Sequence changes in a minibinder against 4a-hydroxytetrahydrobiopterin dehydratase

The target is 4a-hydroxytetrahydrobiopterin dehydratase from Neobacillus, and the binder is a 94-residue minibinder.

Target sequence: MRDKWIERKYMFKDYLQGIQFVSAIGQIAEANQHHPFINVQYKAVTVSLSSWAAKGVTALDIDVAVEFEKTYEQVNHTISSSD

Starting binder sequence: SEEESLSYAEWLISEKAGSEIFEIIVALIRIMKRRALRREEEGEEDDEDNVIEFRIRFSDGTSIDIEIELSGGSLIIRINGVLVMTLPLDDLPQ

Structure prediction before any mutation:
């Protein structure tokens, strides 16, 4: 059985936006009890998702990736408003 | 060889990654449609995020690249660089 994973590279305008993104997707990962591999290279964050028990990609991986994409839009395009 | 590459691509689409590819395409369509509608409603100039690429990577070092591009009011979907679908936004359900 082949192992496979979804990979998505996110680009940010500055380093701290990337770190904010990592923190936000960390919360999503904990809520779903489903944790990605995360690689931070300055303004680039690469996220990989798979399900080890299934040795591949599941619907949960895709659902979580969709939530990460929504988070990216919020972080990358939102000017912080007071709380 | 070309025969192995074609057989491998057919295998990936139909038997091992077909459902994941379809689910990813559906998710990407929803994301890009919402992004396009939000930009139009807010009156923003077209910005840089007209392309999203998800990659399914395999342990043997191969991958399937699924790309969606918003161009000319249509969503253009490519798998490993090959055009597989063009969907006008106006034809998509609300």
């Amino acid at each position: 059985m082949r192992d496979k994973w979804i990979e998505r590279k996110y680009m940010f305008k500055d380093y701290l936006q990337g770190i904010q993104f990592v923190s936000a997707i960390g919360q999503i990962a904990e809520a779903n009890q489903h944790h990605p591999f995360i690689n931070v290279q300055y303004k680039a964050v690469t996220v990989s998702l798979s399900s080890w028990a299934a040795k591949g990609v599941t619907a949960l991986d895709i659902d979580v990736a969709v939530e990460f994409e929504k988070t990216y839009e919020q972080v990358n395009h939102t000017i912080s408003s007071s709380d | 060889s070309e025969e192995e590459s074609l057989s491998y691509a057919e295998w990936l689409i139909s038997e091992k990654a077909g459902s994941e590819i379809f689910e990813i395409i559906v998710a990407l369509i929803r994301i890009m449609k919402r992004r396009a509608l939000r930009r139009e409603e807010e009156g923003e100039e077209d910005d840089e995020d007209n392309v999203i690429e998800f990659r399914i990577r395999f342990s043997d070092g191969t991958s399937i690249d699924i790309e969606i591009e918003l161009s000319g009011g249509s969503l253009i979907i490519r798998i490993n660089g090959v055009l597989v679908m063009t969907l006008p936004l106006d034809d998509l359900p609300q």

Every structure, contact and binding effect described here is a computational prediction, not a laboratory measurement.

1. The first mutant combines I24L in the binder's second helix with R55T and I56V in its first strand, and together they are predicted to be helpful, by a plain margin. Ile24 packs against the target's Ile6 and Ile62; Leu24 keeps only Ile62. Arg55 pairs with Glu7 through the backbone and also lies against it, and Thr55 keeps just the backbone pairing. Ile56 rests on Lys4, while Val56 makes only light contact with Trp5 and Ile6. Binder Leu28 gains packing on Glu69, but Phe54 loses Ile6 and Ala65. On balance the contacts shrink, so they do not explain the gain, and no single replacement can be credited. All three enter the baseline.

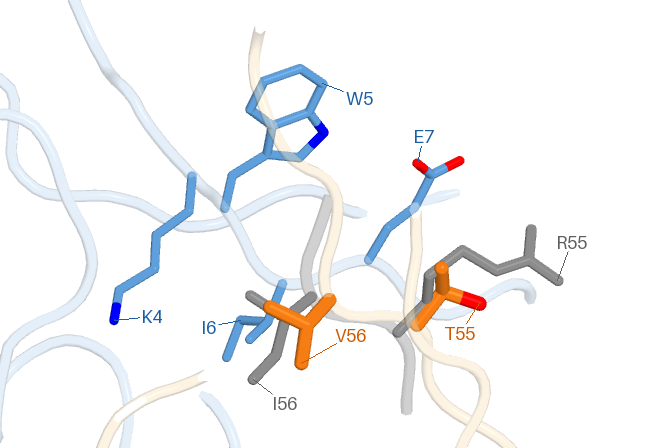
R55T and I56V in close-up, with the old side chains in gray, the new ones in orange and the target's Lys4, Trp5, Ile6 and Glu7 in blue. The close-ups each come from a single predicted structure, whose polar contacts are dashed; a bond that most other predictions lack is treated as absent in the text.

2. Next come E48Q, in the loop after the second helix, and R57K, in the first strand; the pair is predicted to be harmless, with no clear change. Residue 48 sits at the margin, lightly touching the target's Lys13 and Asn76 in either form. Arg57 pairs with Trp5 through the backbone, packs on Trp5 and Glu7, and forms a salt bridge with Glu7. Lys57 does all of this too, probably because it carries the same positive charge. The baseline stays as it was.

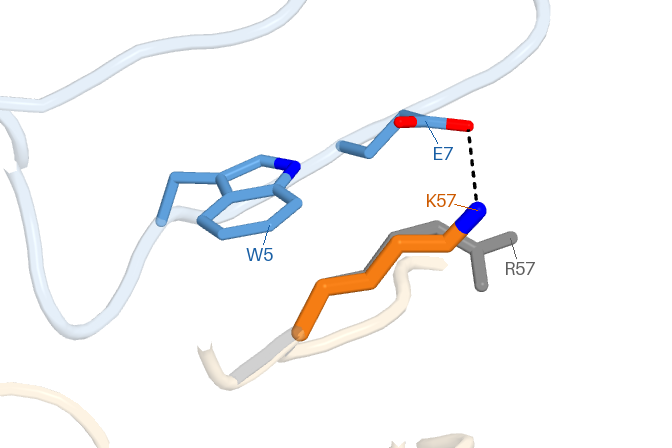
R57K in close-up, with the target's Trp5 and Glu7.

3. F58D, near the end of the first strand, is predicted to be harmless: an aromatic ring gives way to a small acid with little effect. Phe58 packs on the target's Lys4, and Asp58 still lies against it. Meanwhile the binder's Glu20 loses its own salt bridge with Lys4. A negative side chain is a reasonable neighbor for a lysine, which may be why the exchange roughly balances. The replacement is not carried forward.

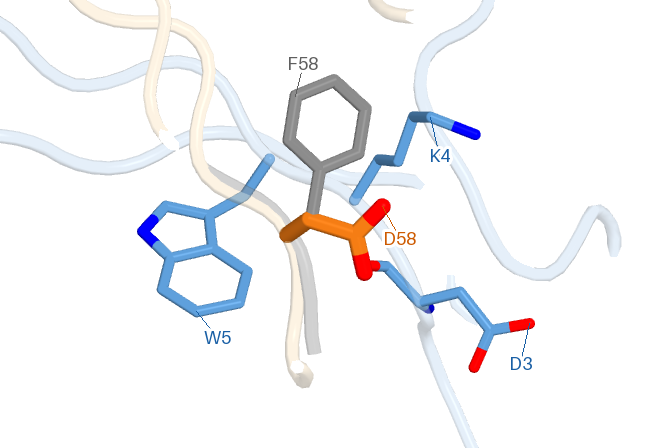
F58D in close-up, with the target's Asp3, Lys4 and Trp5.

4. D65T is predicted to be harmless as well. The position lies in the binder's second strand, where neither Asp65 nor Thr65 has a steady contact with the target. Trading a charged side chain for a small neutral one therefore alters nothing visible at the interface, and the baseline remains unchanged.

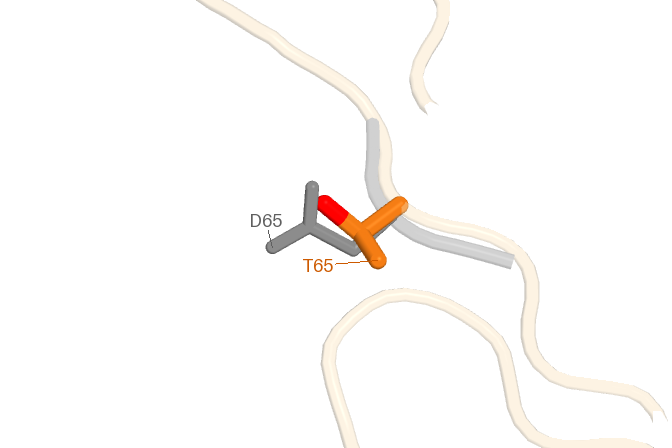
D65T in close-up, with no target residue close enough to be drawn.

5. This mutant joins G18P, in the loop between the helices, E23R in the second helix and T55V in the first strand; the set is predicted to be harmless overall. Gly18 only grazes the target's Lys4, and Pro18 has no steady contact. Arg23 packs on Ala59 and Ile62, where Glu23 has just a light touch on Ile62. Val55 keeps the backbone pairing with Glu7. Elsewhere Phe54 regains Ala65, but Ala17 loses a backbone hydrogen bond to Lys4, Leu28 leaves Glu69 and Ile52 leaves Arg8. Gains and losses may offset each other, and none of the three is kept.

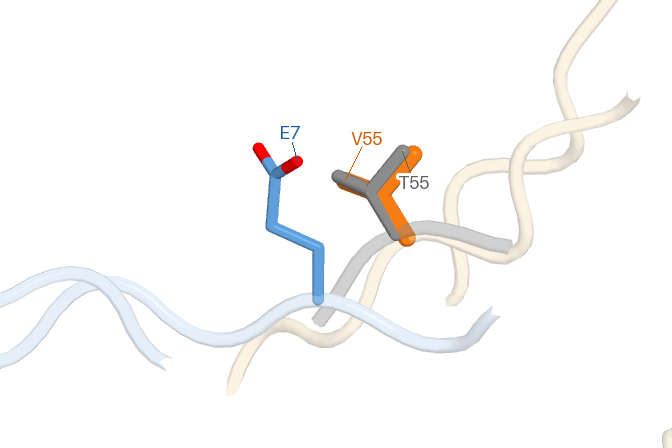
T55V in close-up, with the target's Glu7.

6. F54W and R57H, both in the first strand, are together predicted to be helpful, again plainly so. Phe54 packs only on the target's Arg8. Trp54 reaches Ile6, Glu7, Arg8, Leu49, Ala65 and Glu69, and adds a hydrogen bond to Glu69. His57 keeps the backbone pairing with Trp5 and the packing on Trp5 and Glu7, but has a hydrogen bond to Glu7 where Arg57 has a salt bridge. The larger aromatic surface of tryptophan is the likeliest source of the gain, though the two replacements are not separated. Both join the baseline.

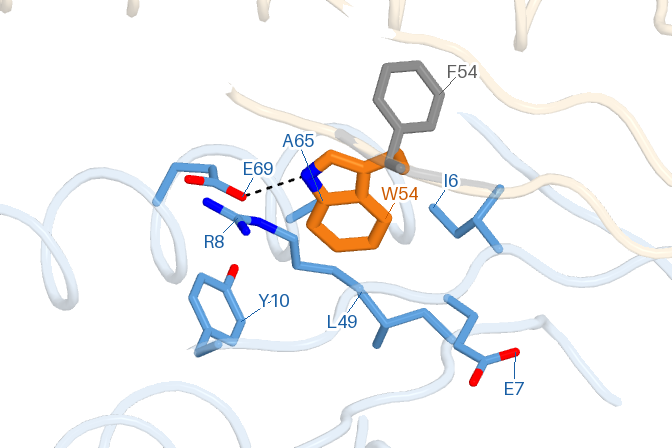
F54W in close-up, with the target's Ile6, Glu7, Arg8, Tyr10, Leu49, Ala65 and Glu69.

7. R35L in the second helix, E48Q in the loop and E53D at the start of the first strand make up the next mutant, predicted to be harmless. Arg35 forms salt bridges with the target's Glu69 and Glu73, yet it also sits near the like-charged Arg8. Leu35 gives up both salt bridges and keeps packing on Glu73. Gln48 loses some light contacts, and Asp53 grazes Glu7 and Arg8 just as Glu53 does. Relief from the nearby Arg8 may partly pay for the lost salt bridges. The baseline is retained.

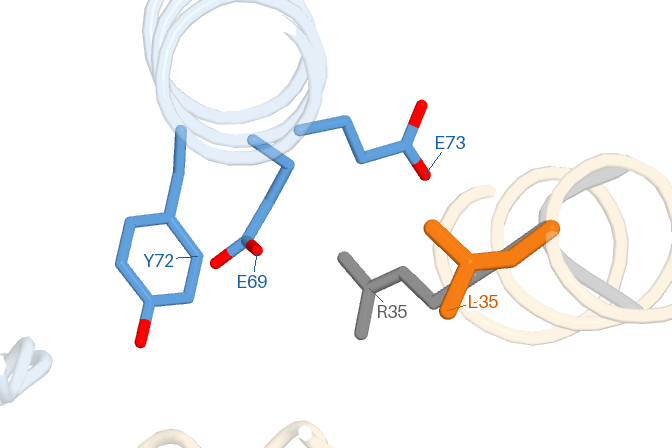
R35L in close-up, with the target's Glu69, Tyr72 and Glu73.

8. I31L and R34F, one helical turn apart in the second helix, are predicted to be harmless as a pair. Ile31 packs on the target's Val66 and Glu69; Leu31 packs on Glu69 and Lys70. Arg34 lies along Lys70 and forms a salt bridge with Glu73, whereas Phe34 finds no steady partner. The binder's Arg39 now forms a salt bridge with Glu73, which may make up for the missing charge at 34. Trp54 loses its packing on Glu69. Neither replacement is carried forward.

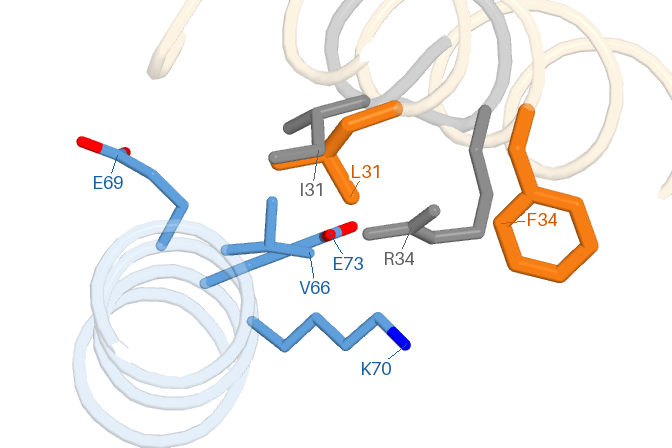
I31L and R34F in close-up, with the target's Val66, Glu69, Lys70 and Glu73.

9. E42D, late in the second helix, and S59Y, in the loop after the first strand, are predicted to be harmless together. Residue 42 has no steady target contact in either form. Ser59 pairs with the target's Asp3 through the backbone and packs on it; Tyr59 does the same and adds Met1. The extra ring contact brings no clear benefit, perhaps because it lies at the edge of the interface. Arg34 also loses its packing on Lys70. The baseline stands.

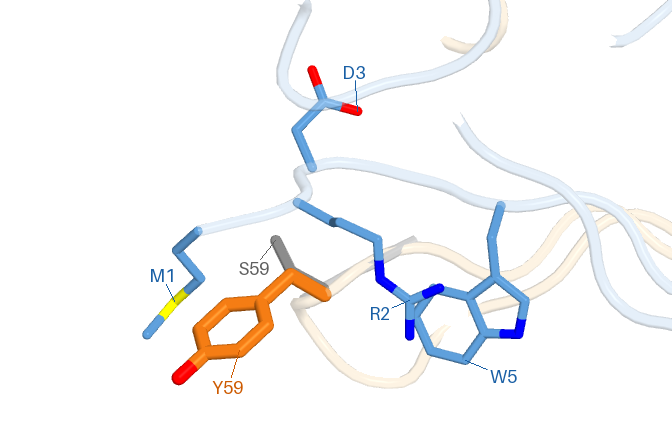
S59Y in close-up, with the target's Met1, Arg2, Asp3 and Trp5.

10. L28R in the second helix is combined with W54Y and V56F in the first strand, and the mutant is predicted to be harmful, by a large margin. In the baseline, Leu28 has no steady target contact, Trp54 packs broadly and hydrogen-bonds to Glu69, and Val56 packs on Ile6. For the mutant, the model cannot place the binder on the target reliably, so there are no new contacts to interpret. Nor can the damage be assigned to one of the three. All are dropped.

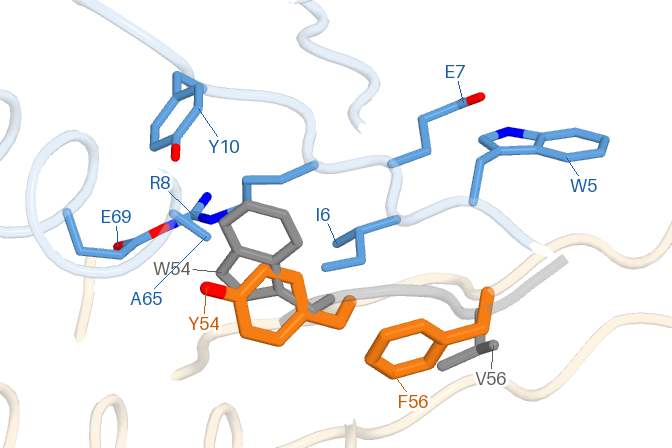
W54Y and V56F in close-up, with the target's Trp5, Ile6, Glu7, Arg8, Tyr10, Ala65 and Glu69.

11. E53Q, at the start of the first strand, is predicted to be harmless. Glu53 brushes the target's Glu7 and Arg8, and Gln53 does likewise. The two side chains are close in size, and with contact this light, losing the charge appears to matter little. Nearby, the side chain of Arg35 picks up a hydrogen bond to the backbone of Glu69, without a clear effect on the prediction. The baseline does not change.

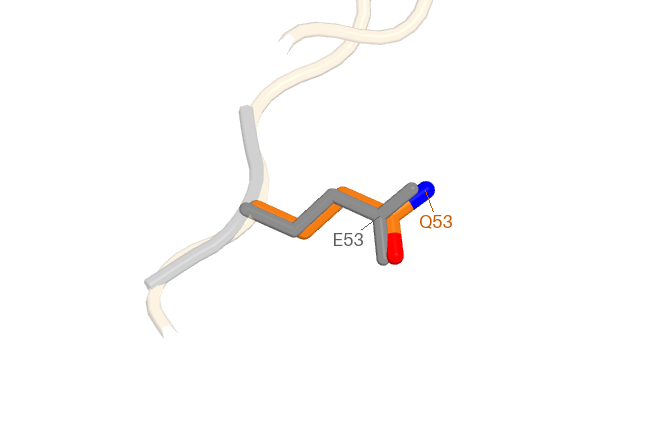
E53Q in close-up, with no target residue close enough to be drawn.

12. D49L, a single replacement in the loop leading into the first strand, is predicted to be helpful, to a plain degree. Asp49 has one hydrogen bond, to the target's Asn76. Leu49 gives that up and packs on Tyr72 and Glu73. Burying a nonpolar side chain against the tyrosine ring is probably worth more here than the polar contact. Ile21 also gains packing on Val57, and Arg35 gains a hydrogen bond to the backbone of Glu69, while Arg34 leaves Lys70 and Trp54 stops packing on Glu69. Leu49 becomes part of the baseline.

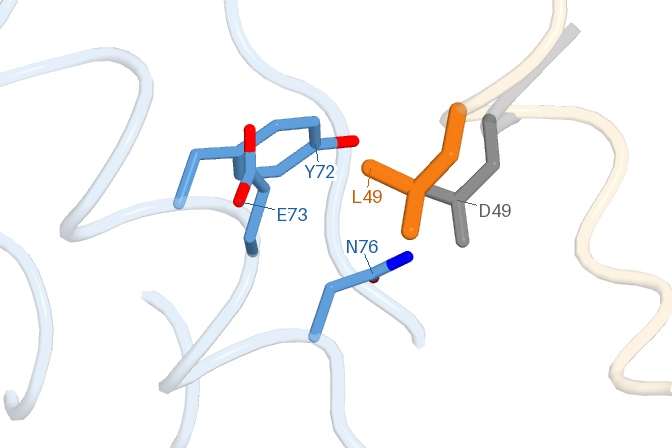
D49L in close-up, with the target's Tyr72, Glu73 and Asn76.

13. R38T in the second helix and I52E in the first strand are predicted to be harmful together, by a plain margin. Arg38 forms a salt bridge with the target's Glu73, and Thr38 has no steady contact. Ile52 packs on Glu69; Glu52 instead forms a salt bridge with Arg8 but sits close to the like-charged Glu69. Less positive charge facing an acidic patch could account for the loss, though the two changes are not tested apart. The baseline keeps Arg38 and Ile52.

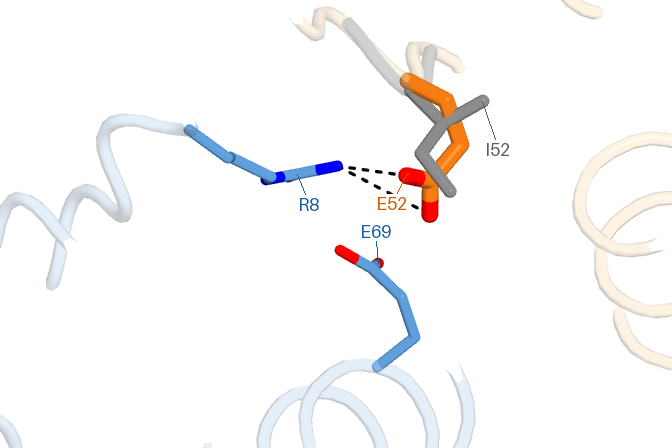
I52E in close-up, with the target's Arg8 and Glu69.

14. E44D, in the loop after the second helix, is predicted to be harmless. Glu44 just reaches the target's His77, and the shorter Asp44 has no steady contact. The charge is the same and the contact was slight to begin with, so little seems to depend on this side chain. The baseline is unaltered.

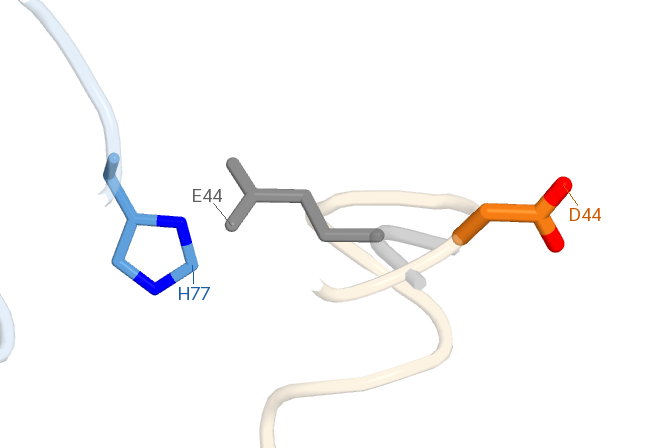
E44D in close-up, with the target's His77.

15. L49S, in the loop before the first strand, is predicted to be harmful, plainly so. Leu49 packs on the target's Tyr72 and Glu73, whereas Ser49 has no steady contact. The small polar side chain probably cannot replace the lost nonpolar surface. Around it, Arg34 loses its salt bridge with Glu73 and ends up near the like-charged Lys70, although Trp54 recovers packing on Glu69. Leu49 stays in the baseline.

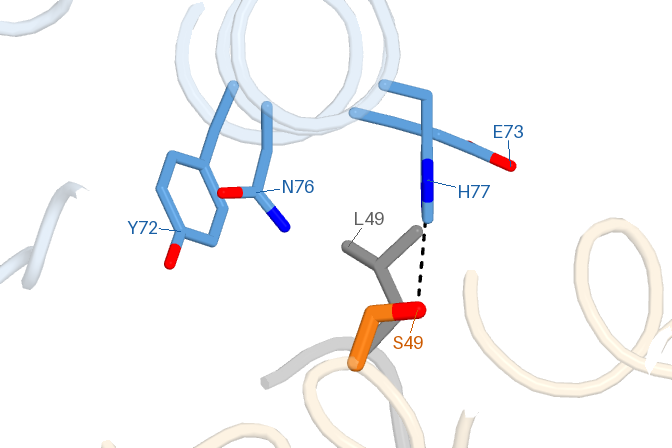
L49S in close-up, with the target's Tyr72, Glu73, Asn76 and His77.

16. R35D in the second helix, with W54Y and H57S in the first strand, is predicted to be harmful, again plainly. Arg35 has salt bridges with the target's Glu69 and Glu73; Asp35 places a negative charge beside Glu73. Tyr54 still packs on Ile6, Glu7, Arg8 and Ala65, but loses the target's Leu49 and the hydrogen bond to Glu69. Ser57 keeps the pairing with Trp5 but loses Glu7. Charge repulsion at 35 is one plausible contributor among three. Because this mutant can still be placed on the target, Tyr54 alone need not explain the failed placement seen earlier with L28R and V56F. The baseline remains.

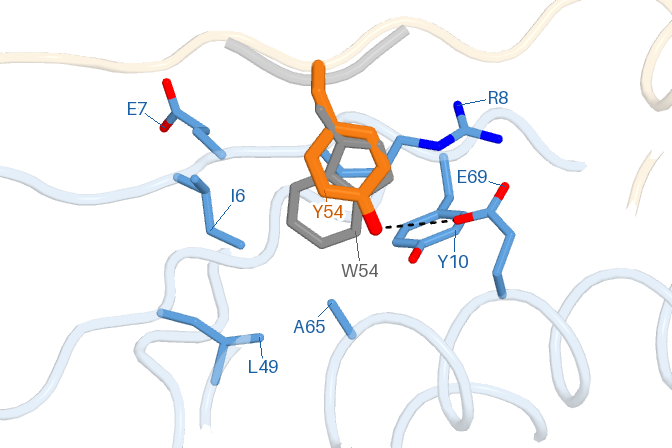
W54Y in close-up, with the target's Ile6, Glu7, Arg8, Tyr10, Leu49, Ala65 and Glu69.

17. E23A, in the second helix, is predicted to be harmless. Glu23 only skims the target's Ile62, and Ala23 does the same. Neither the charge nor the length of the glutamate seems to contribute much. The baseline keeps Glu23.

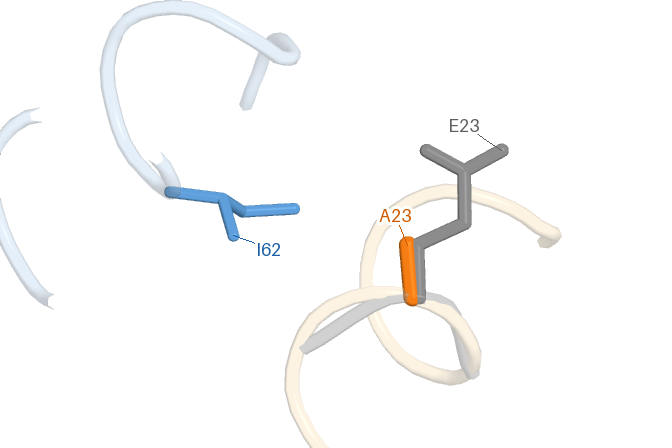
E23A in close-up, with the target's Ile62.

18. R35K in the second helix, with E53T and F58W in the first strand, is predicted to be harmful, to a plain degree. Lys35 retains the positive charge but only grazes the target's Glu73, losing the salt bridges and the hydrogen bond to the backbone of Glu69. Thr53 touches Glu7 and Arg8 as lightly as Glu53, and Trp58 still packs on Lys4. Ile21 also leaves Val57, and Leu49 loses Glu73. The weakened contacts at 35 are a possible cause, but the mutant does not isolate them. None of the three is adopted.

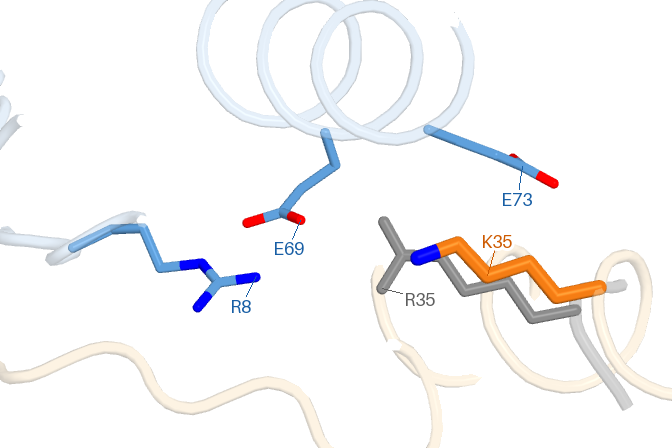
R35K in close-up, with the target's Arg8, Glu69 and Glu73.

19. G18P, between the helices, and D46N, in the loop after the second helix, are predicted to be harmless together. Pro18 packs on the target's Lys4, where Gly18 only brushes it, and Asn46 gains packing and a hydrogen bond with Asn76. Against that, Ala17 loses its backbone hydrogen bond to Lys4, Ile21 leaves Val57 and Leu24 leaves Ile6. The new contacts and the lost ones may cancel. The baseline is kept.

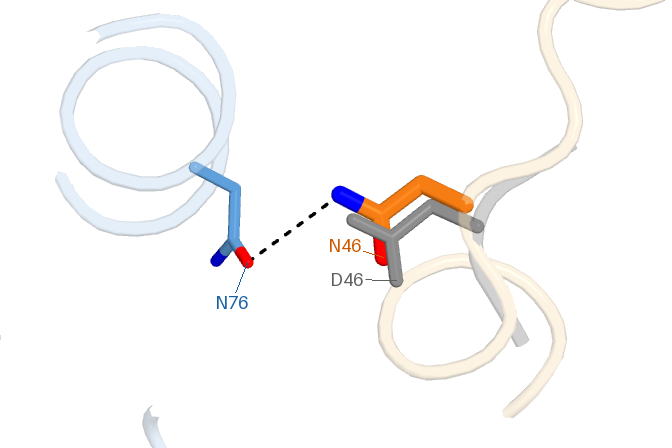
D46N in close-up, with the target's Asn76.

The best design overall is the baseline set by D49L. It carries I24L, D49L, F54W, R55T, I56V and R57H, and is predicted to bind far better than the starting design.

Final binder sequence: SEEESLSYAEWLISEKAGSEIFELIVALIRIMKRRALRREEEGEEDDELNVIEWTVHFSDGTSIDIEIELSGGSLIIRINGVLVMTLPLDDLPQ

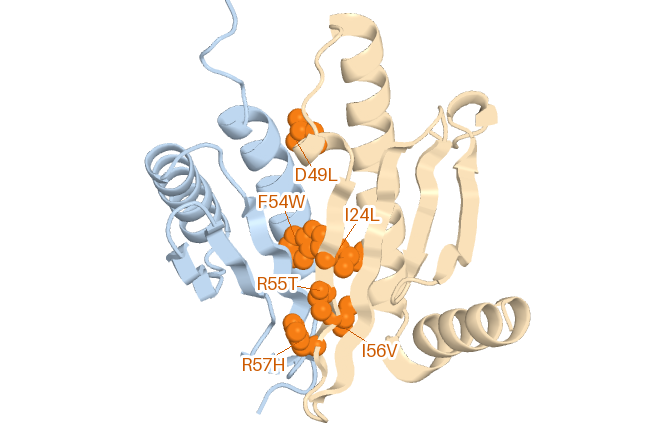
The whole final complex, with the target in pale blue, the binder in pale orange and the side chains that differ from the start as orange spheres.

What this target wants from a binder, as far as the predictions show, is a strand along its edge, nonpolar and aromatic side chains beside it, and positive charge over its acidic helix. The clearest lesson is at binder position 49, the only one where single replacements point both ways: leucine against Tyr72 and Glu73 is favored over both aspartate and serine. At 54 the predictions favor tryptophan, which spans Ile6 to Glu69, although it arrived together with His57, and tyrosine was tried only in harmful combinations.

In the strand, residues 55, 57 and 59 pair through their backbones with Glu7, Trp5 and Asp3, and several side chains are tolerated there. At 57, arginine, lysine and histidine all keep contact with Glu7; serine does not, and it appears only in a harmful mutant. On the second helix, nonpolar residues suit 24 and 31, facing Ile6, Ile62, Val66 and Glu69. Arginines at 34, 35 and 38 face Glu69 and Glu73, but the evidence is mixed: leucine at 35 and phenylalanine at 34 pass in harmless combinations, while aspartate or lysine at 35 and threonine at 38 occur in harmful ones.

The predictions advise against polar residues at 49 and, more tentatively, against added negative charge near Glu69 and Glu73, as with glutamate at 52 or aspartate at 35. Positions 23, 44, 53, 58 and 65 each accept a single replacement without clear cost, so they offer freedom more than affinity.